# Reading an antibody interface on an IS110 transposase

The starting design was an antibody Fv set against an IS110 family transposase from Actinomycetes, possibly a single domain of that protein. Nothing here was measured: every structure and every effect on binding is a prediction.

Target: MSMLAELVEVVIGVGTHKHTHTAAVLDARTGAVQDRATVDADPDGYAQLLSLAERRSGLRAWAIEGTGGYGAGLARHLADAGELVVELDRPRRPARRSP

Starting design: VH: EVQLQESGPSLVKPSQTLSLTCSVTGDFIIANRWSWIRKFPGNKLEYMGYIDFFGKTLYHPSLKSRISITRDTSKNQYYLQLNSVTTEDTATYYCASNRGQVWGAGTTVTVSS VL: DIVLTQSPATLSVTPGDSVSLSCRASQSVEANLHWYQQKSHESPRLLIKYASYRNSGIPSRFSGSGSGTDFTLSINSVETEDFGMYFCQQRYRGTVTFGGGTKLEIK

A model of the two together, with the target as the first chain:
Amino acid sequence: MSMLAELVEVVIGVGTHKHTHTAAVLDARTGAVQDRATVDADPDGYAQLLSLAERRSGLRAWAIEGTGGYGAGLARHLADAGELVVELDRPRRPARRSP
Amino acid sequence: EVQLQESGPSLVKPSQTLSLTCSVTGDFIIANRWSWIRKFPGNKLEYMGYIDFFGKTLYHPSLKSRISITRDTSKNQYYLQLNSVTTEDTATYYCASNRGQVWGAGTTVTVSS
Amino acid sequence: DIVLTQSPATLSVTPGDSVSLSCRASQSVEANLHWYQQKSHESPRLLIKYASYRNSGIPSRFSGSGSGTDFTLSINSVETEDFGMYFCQQRYRGTVTFGGGTKLEIK
Repeated sequence: MSMLAELVEVVIGVGTHKHTHTAAVLDARTGAVQDRATVDADPDGYAQLLSLAERRSGLRAWAIEGTGGYGAGLARHLADAGELVVELDRPRRPARRSP
Repeated sequence: EVQLQESGPSLVKPSQTLSLTCSVTGDFIIANRWSWIRKFPGNKLEYMGYIDFFGKTLYHPSLKSRISITRDTSKNQYYLQLNSVTTEDTATYYCASNRGQVWGAGTTVTVSS
Repeated sequence: DIVLTQSPATLSVTPGDSVSLSCRASQSVEANLHWYQQKSHESPRLLIKYASYRNSGIPSRFSGSGSGTDFTLSINSVETEDFGMYFCQQRYRGTVTFGGGTKLEIK
């Protein structure tokens, strides 16, 4: 896991809700926000998020809130797509940039 | 940039094990999901299975009793083993990256006595 | 098993014609349907992902539509380099299958 984590270049953080998901695409090294989107919590929305992530090259990881709850559909879709998915604990993760 | 190349025997006898290697350059083997696909005479494609970031595998149900996909992260390679082959396993075998973005050139394996 | 049925099996056309290729799934795959082209002696090439998204580098004359069980690949104004085999593929709920293919050939 630590070698895999060192190779991650992009993190997509996803906050999940009953009807929508909100995603932020982050540079894994700097924490800089590269892109944002809010999509419906349905298959079209999942495809839009994957399309957003595909705009960047390099290894990406999805940090998804509530993969056993509102995020379960997204997590399943991404698993089918062969994406690297990790479950996000409720965030202490800042939206703010590190130095 | 990412390139995949299959290698292994072109002829295998019935009842033997078919063993193929996929050599990967331009990406780390651990950093992707990697697949084996084969094309039969008659242009039929079969998805055989994959190995993921964590070394977990998924296999086509019809192959589950005789297929094994493994990897060697130090050699940056992943492998196909198919046990107890018959002439019906004659095919062109491809390795491919996640979601079919990059494919090897393919290697034709004939199963014949 | 999710069976993908492609039709027609063969489609004979003249360059410049516009065509549609069908892929029908035996059960819903939502939008998890992808299209590949394979020319003689080449590896498959990904054309369309998730029913309607062109892969990078794919000409705009290729488009995809559909969801659930019925999917279409359209080629607007077929060019000579487009002749070959076309396959649909689903990747849904831990399964992966291909359709039987459609051969696009010169009339």

H: and L: mark the antibody's heavy and light chains, each numbered sequentially rather than by an antibody scheme. Residues without a prefix belong to the target.

The heavy chain covered a hydrophobic patch, with H:Phe28 and H:Ile30 on Leu7, H:Ala31 on Leu59, and H:Phe53 and H:Phe54 on Leu4 and Leu84. H:Arg33, H:Asn98 and H:Arg99 hydrogen-bonded to the backbone from Ala79 to Gly82, where a helix runs into a loop. H:Arg99 also formed salt bridges with Glu54 and Glu83.

In the light chain, L:Glu30 lay on Pro43, L:Tyr53 on Ala47, and L:Tyr50 on Leu50 and His77. L:Lys49 paired with Glu54, while the backbone of L:Arg93 and L:Gly94 hydrogen-bonded to Asp80.

Each mutant was built from and compared with the template, meaning the best design up to that point.

## 1. H:p.Ala31Ile + H:p.Phe53Tyr + L:p.Glu30Met

Against the template, this mutant lost heavily on predicted affinity. No reliable pose emerged, so its contacts could not be read. Isoleucine added bulk where CDR-H1 met Leu59, tyrosine brought a hydroxyl to a ring lying among leucines, and methionine removed a charge beside Pro43. Any of these might have been responsible, and the starting design remained the template.

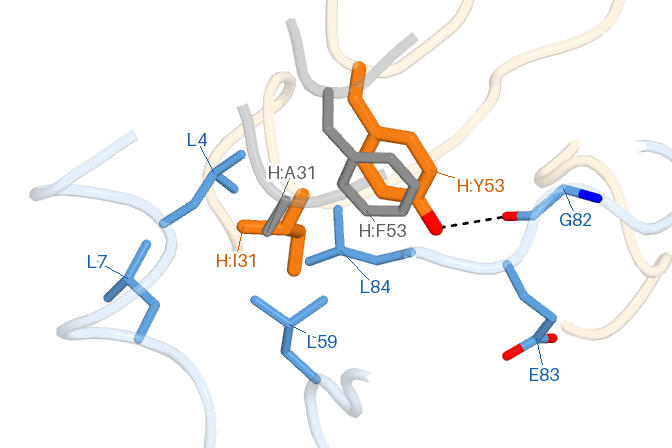
H:p.Phe53Tyr and H:p.Ala31Ile near Leu4, Leu59 and Leu84, with old side chains gray, new ones orange and target residues blue. Each close-up shows one of several predicted models, with close polar atoms joined by dashes; a bond that most other predictions lack is treated as absent in the text.

## 2. H:p.Ala31Glu + H:p.Arg33Lys + L:p.Tyr92Leu

This mutant was likely a far looser binder than the template, and its placement was uncertain. Glutamate put a charge where alanine had touched Leu59. Lysine kept the charge of H:Arg33 but lacked the broad guanidinium group suited to bonding the backbone of Ala79 and Asp80. L:Tyr92 had only grazed Asp80, so the heavy-chain mutations seemed the likelier causes.

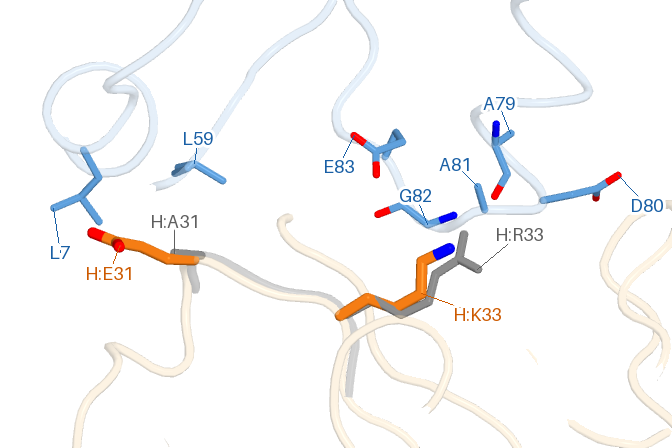
H:p.Arg33Lys and H:p.Ala31Glu, overlaid on the template's pose, near Leu59, Ala79 and Asp80.

## 3. H:p.Phe53Ser + L:p.Arg93Tyr

The predicted effect of this pair was to weaken binding greatly. No dependable complex was obtained. H:Phe53 in CDR-H2 had spanned Leu4, Leu59, Glu83 and Leu84, a surface that serine is too small to cover. Replacing L:Arg93 removed a positive charge close to Arg76, but any relief from repulsion did not rescue the pair.

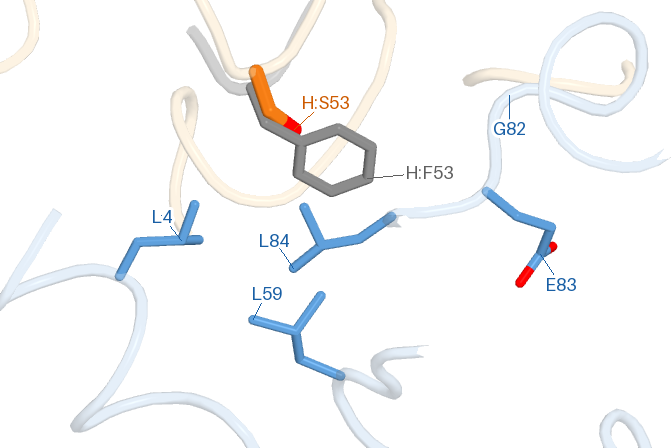
H:p.Phe53Ser, overlaid on the template's pose, near Leu4, Leu59, Glu83 and Leu84.

## 4. H:p.Asn98Ser + H:p.Arg99Thr + L:p.Tyr50Ile

In terms of modelled binding, this set was a long step backward. The mutant found no convincing position on the target. Both CDR-H3 side chains became shorter, probably too short for their old backbone partners at Ala81 and Gly82, and threonine could not form salt bridges. Isoleucine also removed the ring lying on Leu50 and His77, so the blame could not be divided.

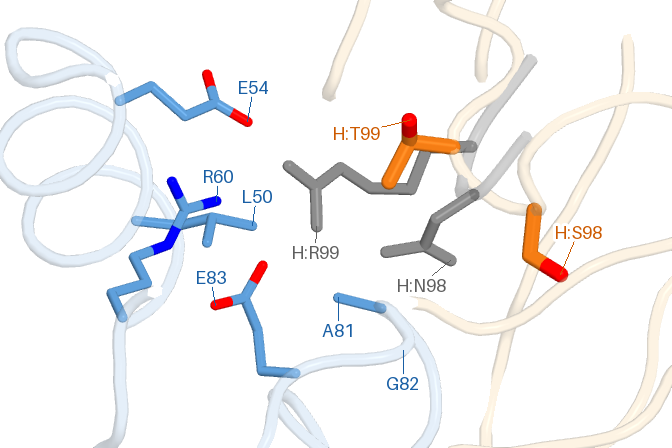
H:p.Arg99Thr and H:p.Asn98Ser, overlaid on the template's pose, near Glu54, Ala81, Gly82 and Glu83.

## 5. H:p.Asn98Leu

All told, this mutant was expected to bind much more weakly. Its pose was unresolved, but a lone mutation made the cause clear. Asparagine had hydrogen-bonded to the backbone of Ala81 and Gly82, and leucine is similar in size but nonpolar. A greasy side chain probably suited this polar helix end poorly.

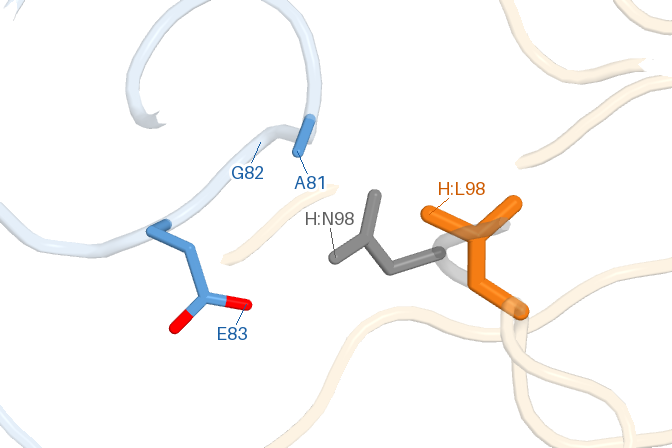
H:p.Asn98Leu beside Ala81, Gly82 and Glu83.

## 6. H:p.Ala31Leu

The model indicated that this mutation severely weakened the interface. No trustworthy pose remained. Leucine against Leu59 looks like a good chemical match, but alanine already reached that residue. The likely problem was lack of room, which would also fit the isoleucine and glutamate of mutants 1 and 2.

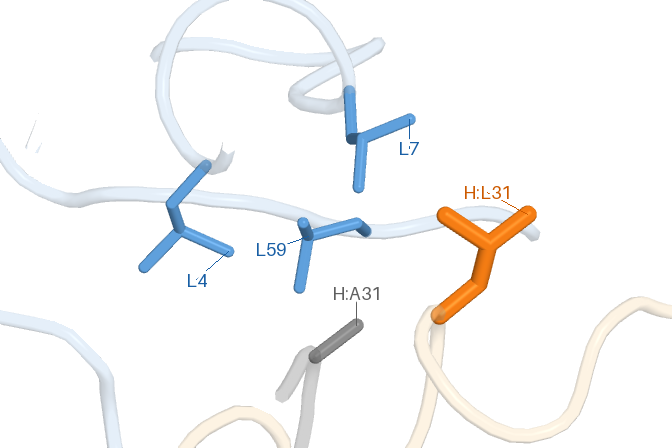
H:p.Ala31Leu beside Leu4, Leu7 and Leu59.

## 7. H:p.Ile30Val + L:p.Tyr50Leu + L:p.Gly94Tyr

This mutant fell far behind the template on predicted affinity. It could not be placed with confidence. Valine shortened the side chain resting on Leu7, leucine replaced the CDR-L2 ring against Leu50 and His77, and tyrosine added bulk to CDR-L3 beside Asp80. Their separate effects were unknown.

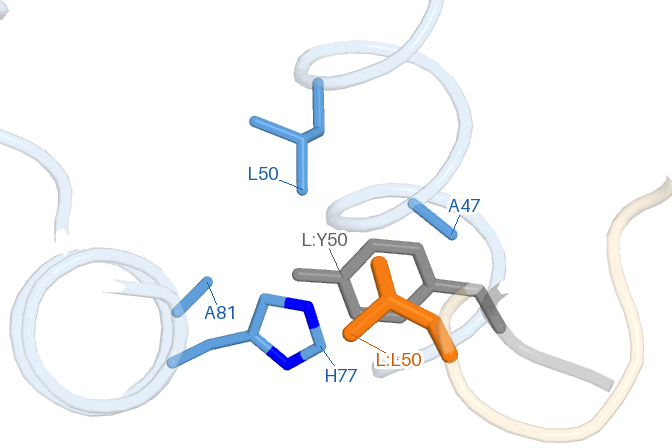
L:p.Tyr50Leu beside Ala47, Leu50 and His77.

## 8. H:p.Asn98Glu + L:p.Gly94Tyr

This mutant was likely a tighter binder than the template, and replaced it. L:Tyr94 kept the backbone hydrogen bond to Asp80 and added packing on Ala79, while L:Arg91 gained a bond to the Asp80 backbone.

There were losses too. H:Glu98 only brushed Ala81 and Gly82, giving up the hydrogen bonds of asparagine. H:Arg99 lost its salt bridge to Glu54 and its bond to Ala81, and H:Arg33 came away from Gly82. The contacts did not clearly explain the net gain, and neither mutation could be credited alone.

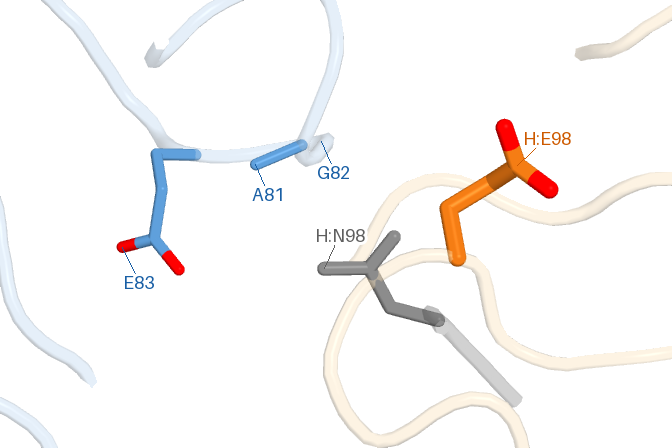
H:p.Asn98Glu beside Ala81, Gly82 and Glu83.

## 9. H:p.Ile30Val + H:p.Phe53Tyr + H:p.Arg99Ala

These mutations were computed to weaken binding sharply. The mutant had no well-defined pose. In the new template, H:Ile30 covered Met3, Leu4 and Leu7, and H:Arg99 lay along Leu59 and Glu83, so valine and alanine both removed packing surface. Tyrosine again brought a hydroxyl toward Leu4 and Leu84, though never as a lone change.

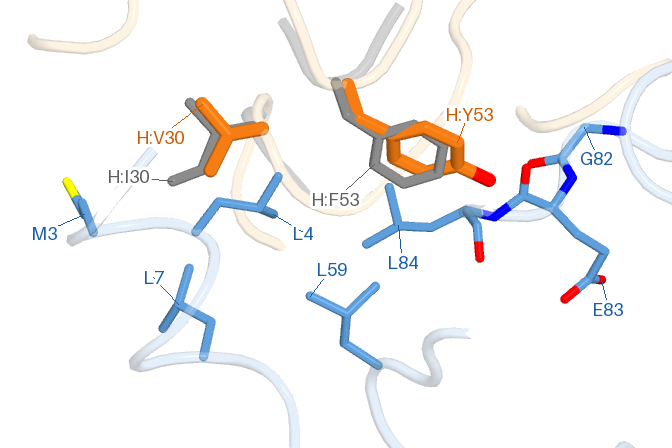
H:p.Phe53Tyr and H:p.Ile30Val, overlaid on the template's pose, near Met3, Leu4, Leu7 and Leu84.

## 10. H:p.Phe28Pro + L:p.Arg91Asn + L:p.Arg93Ser

For predicted binding, this combination was a major setback. Its docking was unreliable. Proline removed the ring on Leu7 and may have distorted CDR-H1. Asparagine was probably too short to keep the bond from L:Arg91 to the Asp80 backbone, while serine gave up packing on Arg76 along with the repulsion.

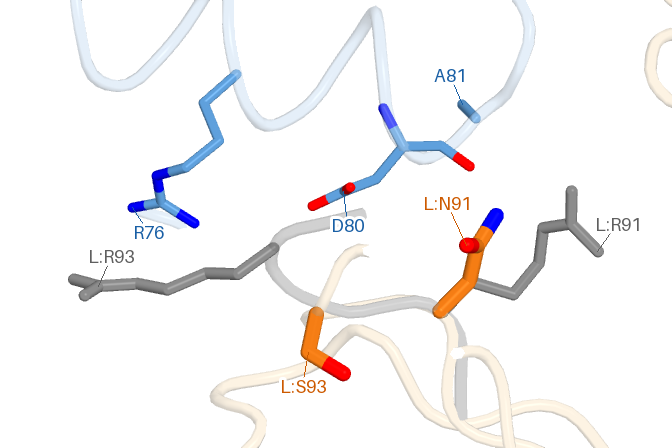
L:p.Arg93Ser and L:p.Arg91Asn, overlaid on the template's pose, near Arg76 and Asp80.

## 11. L:p.Arg91Asn + L:p.Tyr92Glu

Overall, this mutant was predicted to hold the target far more weakly. Again the complex was uncertain. L:Tyr92 had made only glancing contact with Arg76 and Asp80, but the pair of mutations removed a positive charge and added a negative one near Asp80. Repulsion from that aspartate was a plausible cause.

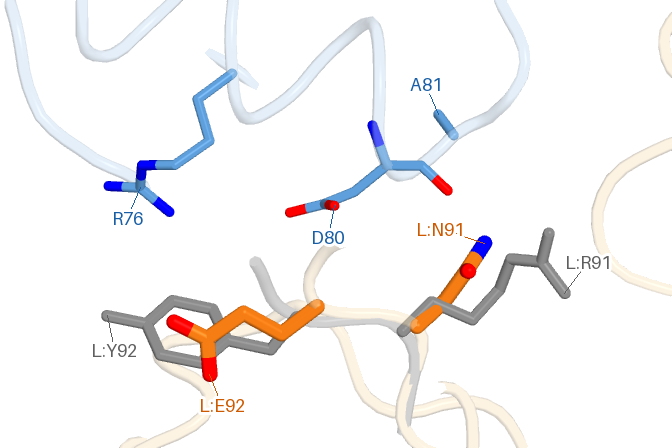
L:p.Arg91Asn and L:p.Tyr92Glu, overlaid on the template's pose, near Arg76 and Asp80.

## 12. L:p.Tyr50Met

According to the model, this mutation left a much weaker interface. Methionine still touched His77 but no longer packed on Leu50. A broad, rigid ring apparently bridged these helices better than a thin, flexible chain. The isoleucine and leucine of mutants 4 and 7 fitted that reading, although they came with other mutations.

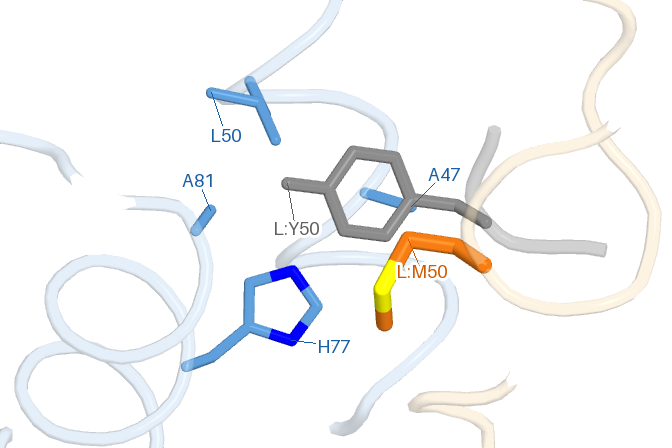
L:p.Tyr50Met beside Ala47, Leu50 and His77.

## 13. L:p.Asn32Asp + L:p.Tyr92Gly

Compared with the template, this mutant gave up a great deal of predicted affinity. L:Asn32 in CDR-L1 had hydrogen-bonded to His77, whereas neither new residue kept a stable contact. L:Tyr94 also lost its packing on Ala79 and its backbone bond to Asp80. Glycine may have loosened CDR-L3, or the added negative charge may have been unfavorable near Asp80.

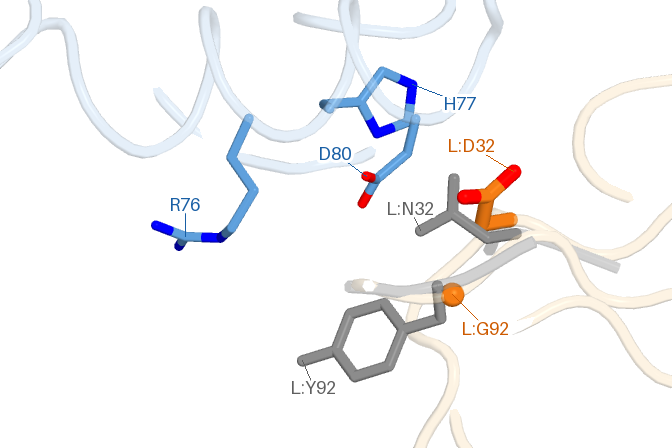
L:p.Asn32Asp and L:p.Tyr92Gly beside Arg76, His77 and Asp80.

## 14. H:p.Ala31Ile

This mutant probably bound far more loosely than the template. It yielded no credible pose. Isoleucine, seen earlier in mutant 1, was now enough by itself to spoil the prediction. Together with the leucine result, this suggested that the space against Leu59 admitted only a small side chain.

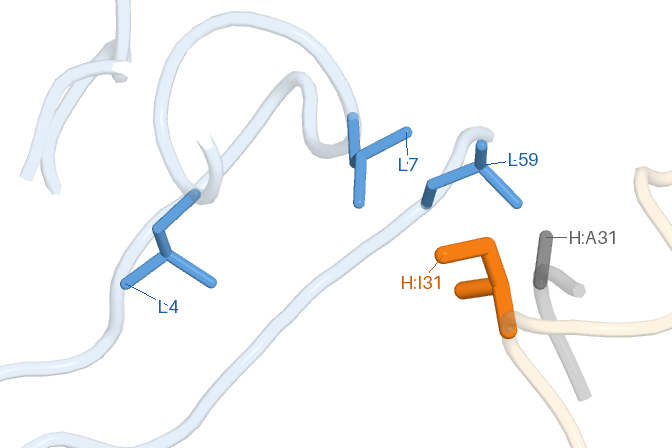
H:p.Ala31Ile beside Leu4, Leu7 and Leu59.

## 15. L:p.Ala31Ile

The predicted effect of this mutation was to strengthen binding, and the mutant became the template. L:Ala31 in CDR-L1 had made no lasting contact, while isoleucine reached Pro43 and packed against it. The same substitution thus fared oppositely in the two chains. Extra bulk probably filled a gap here, whereas the heavy-chain alanine was already touching the target.

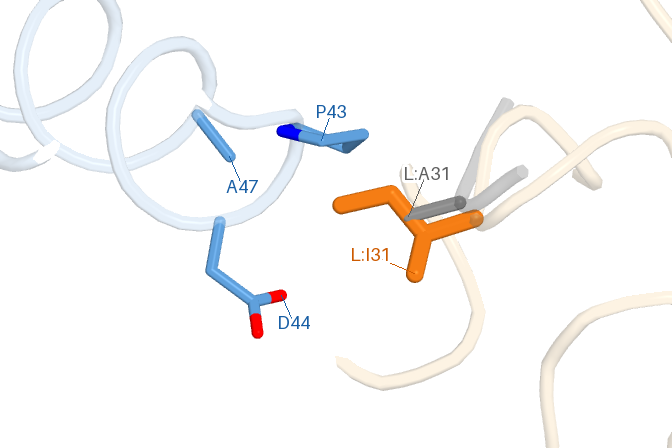
L:p.Ala31Ile beside Pro43, Asp44 and Ala47.

## 16. H:p.Arg33Glu + H:p.Phe54Tyr + L:p.Asn32Ser

In expected binding, this set was a large step down. No secure pose was found. H:Arg33 had hydrogen-bonded to the Ala79 backbone, and glutamate cannot normally donate a bond to a carbonyl. Tyrosine added polarity against Leu4 and Leu84. L:Asn32 by then only skimmed His77, making serine the least likely cause.

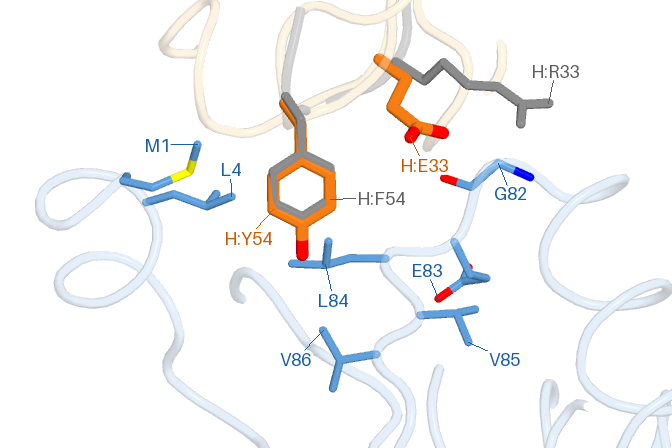
H:p.Phe54Tyr and H:p.Arg33Glu, overlaid on the template's pose, near Leu4, Gly82, Glu83 and Leu84.

## 17. H:p.Leu58Ser + L:p.Asn32Ser + L:p.Tyr94Gly

Taken together, these mutations were predicted to give stronger binding, and all were kept. Position H:58 in CDR-H2 had no persistent contact before or after, and L:Ser32 touched His77 as lightly as asparagine had. Restoring L:Gly94 gave up packing on Arg76 and Ala79 but preserved the backbone bond to Asp80, while H:Arg99 regained packing on Leu59.

These contacts offered little explanation for the gain. They did suggest that the tyrosine from mutant 8 was dispensable in this setting.

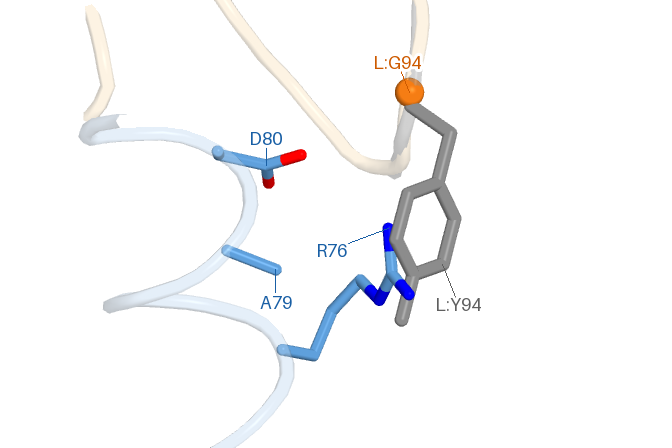
L:p.Tyr94Gly beside Arg76, Ala79 and Asp80.

## The resulting design and what the predictions favored

Mutant 17 was the best design overall, with a confidently modelled interface and far better predicted binding than the start. It carried H:p.Leu58Ser + H:p.Asn98Glu + L:p.Ala31Ile + L:p.Asn32Ser, of which only L:p.Ala31Ile had been tested alone.

Final design: VH: EVQLQESGPSLVKPSQTLSLTCSVTGDFIIANRWSWIRKFPGNKLEYMGYIDFFGKTSYHPSLKSRISITRDTSKNQYYLQLNSVTTEDTATYYCASERGQVWGAGTTVTVSS VL: DIVLTQSPATLSVTPGDSVSLSCRASQSVEISLHWYQQKSHESPRLLIKYASYRNSGIPSRFSGSGSGTDFTLSINSVETEDFGMYFCQQRYRGTVTFGGGTKLEIK

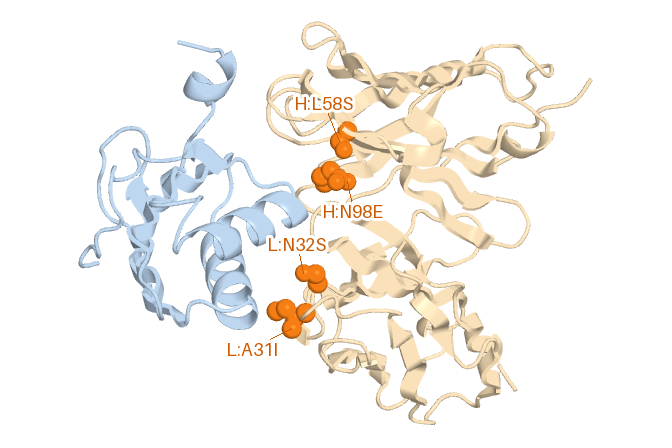
The whole final complex, with the target pale blue, the binder pale orange and side chains differing from the start as orange spheres.

On the patch formed by Met3, Leu4, Leu7, Leu59 and Leu84, the predictions favored nonpolar cover from H:Phe28, H:Ile30, H:Phe53 and H:Phe54, with a small alanine at H:31. Around Ala79 to Glu83, they favored keeping H:Arg33 as a backbone hydrogen-bond donor and H:Arg99 as a long packing side chain, while the backbone at L:93 and L:94 held Asp80. Support for most of these side chains came from combined mutations, and was firmest for H:Ala31.

On the light-chain side, the predictions favored an aromatic ring at L:50 across Leu50 and His77, and a larger hydrophobic residue at L:31 against Pro43. L:Tyr53 on Ala47 and the salt bridge from L:Lys49 to Glu54 were present at both start and finish, but were never varied.

The clearest things to avoid were bulk at H:31, leucine at H:98 and loss of the L:50 ring. More tentatively, the predictions disfavored shrinking the residues on the hydrophobic patch, adding hydroxyls to its phenylalanines, and placing acidic residues at H:33, L:32 or L:92.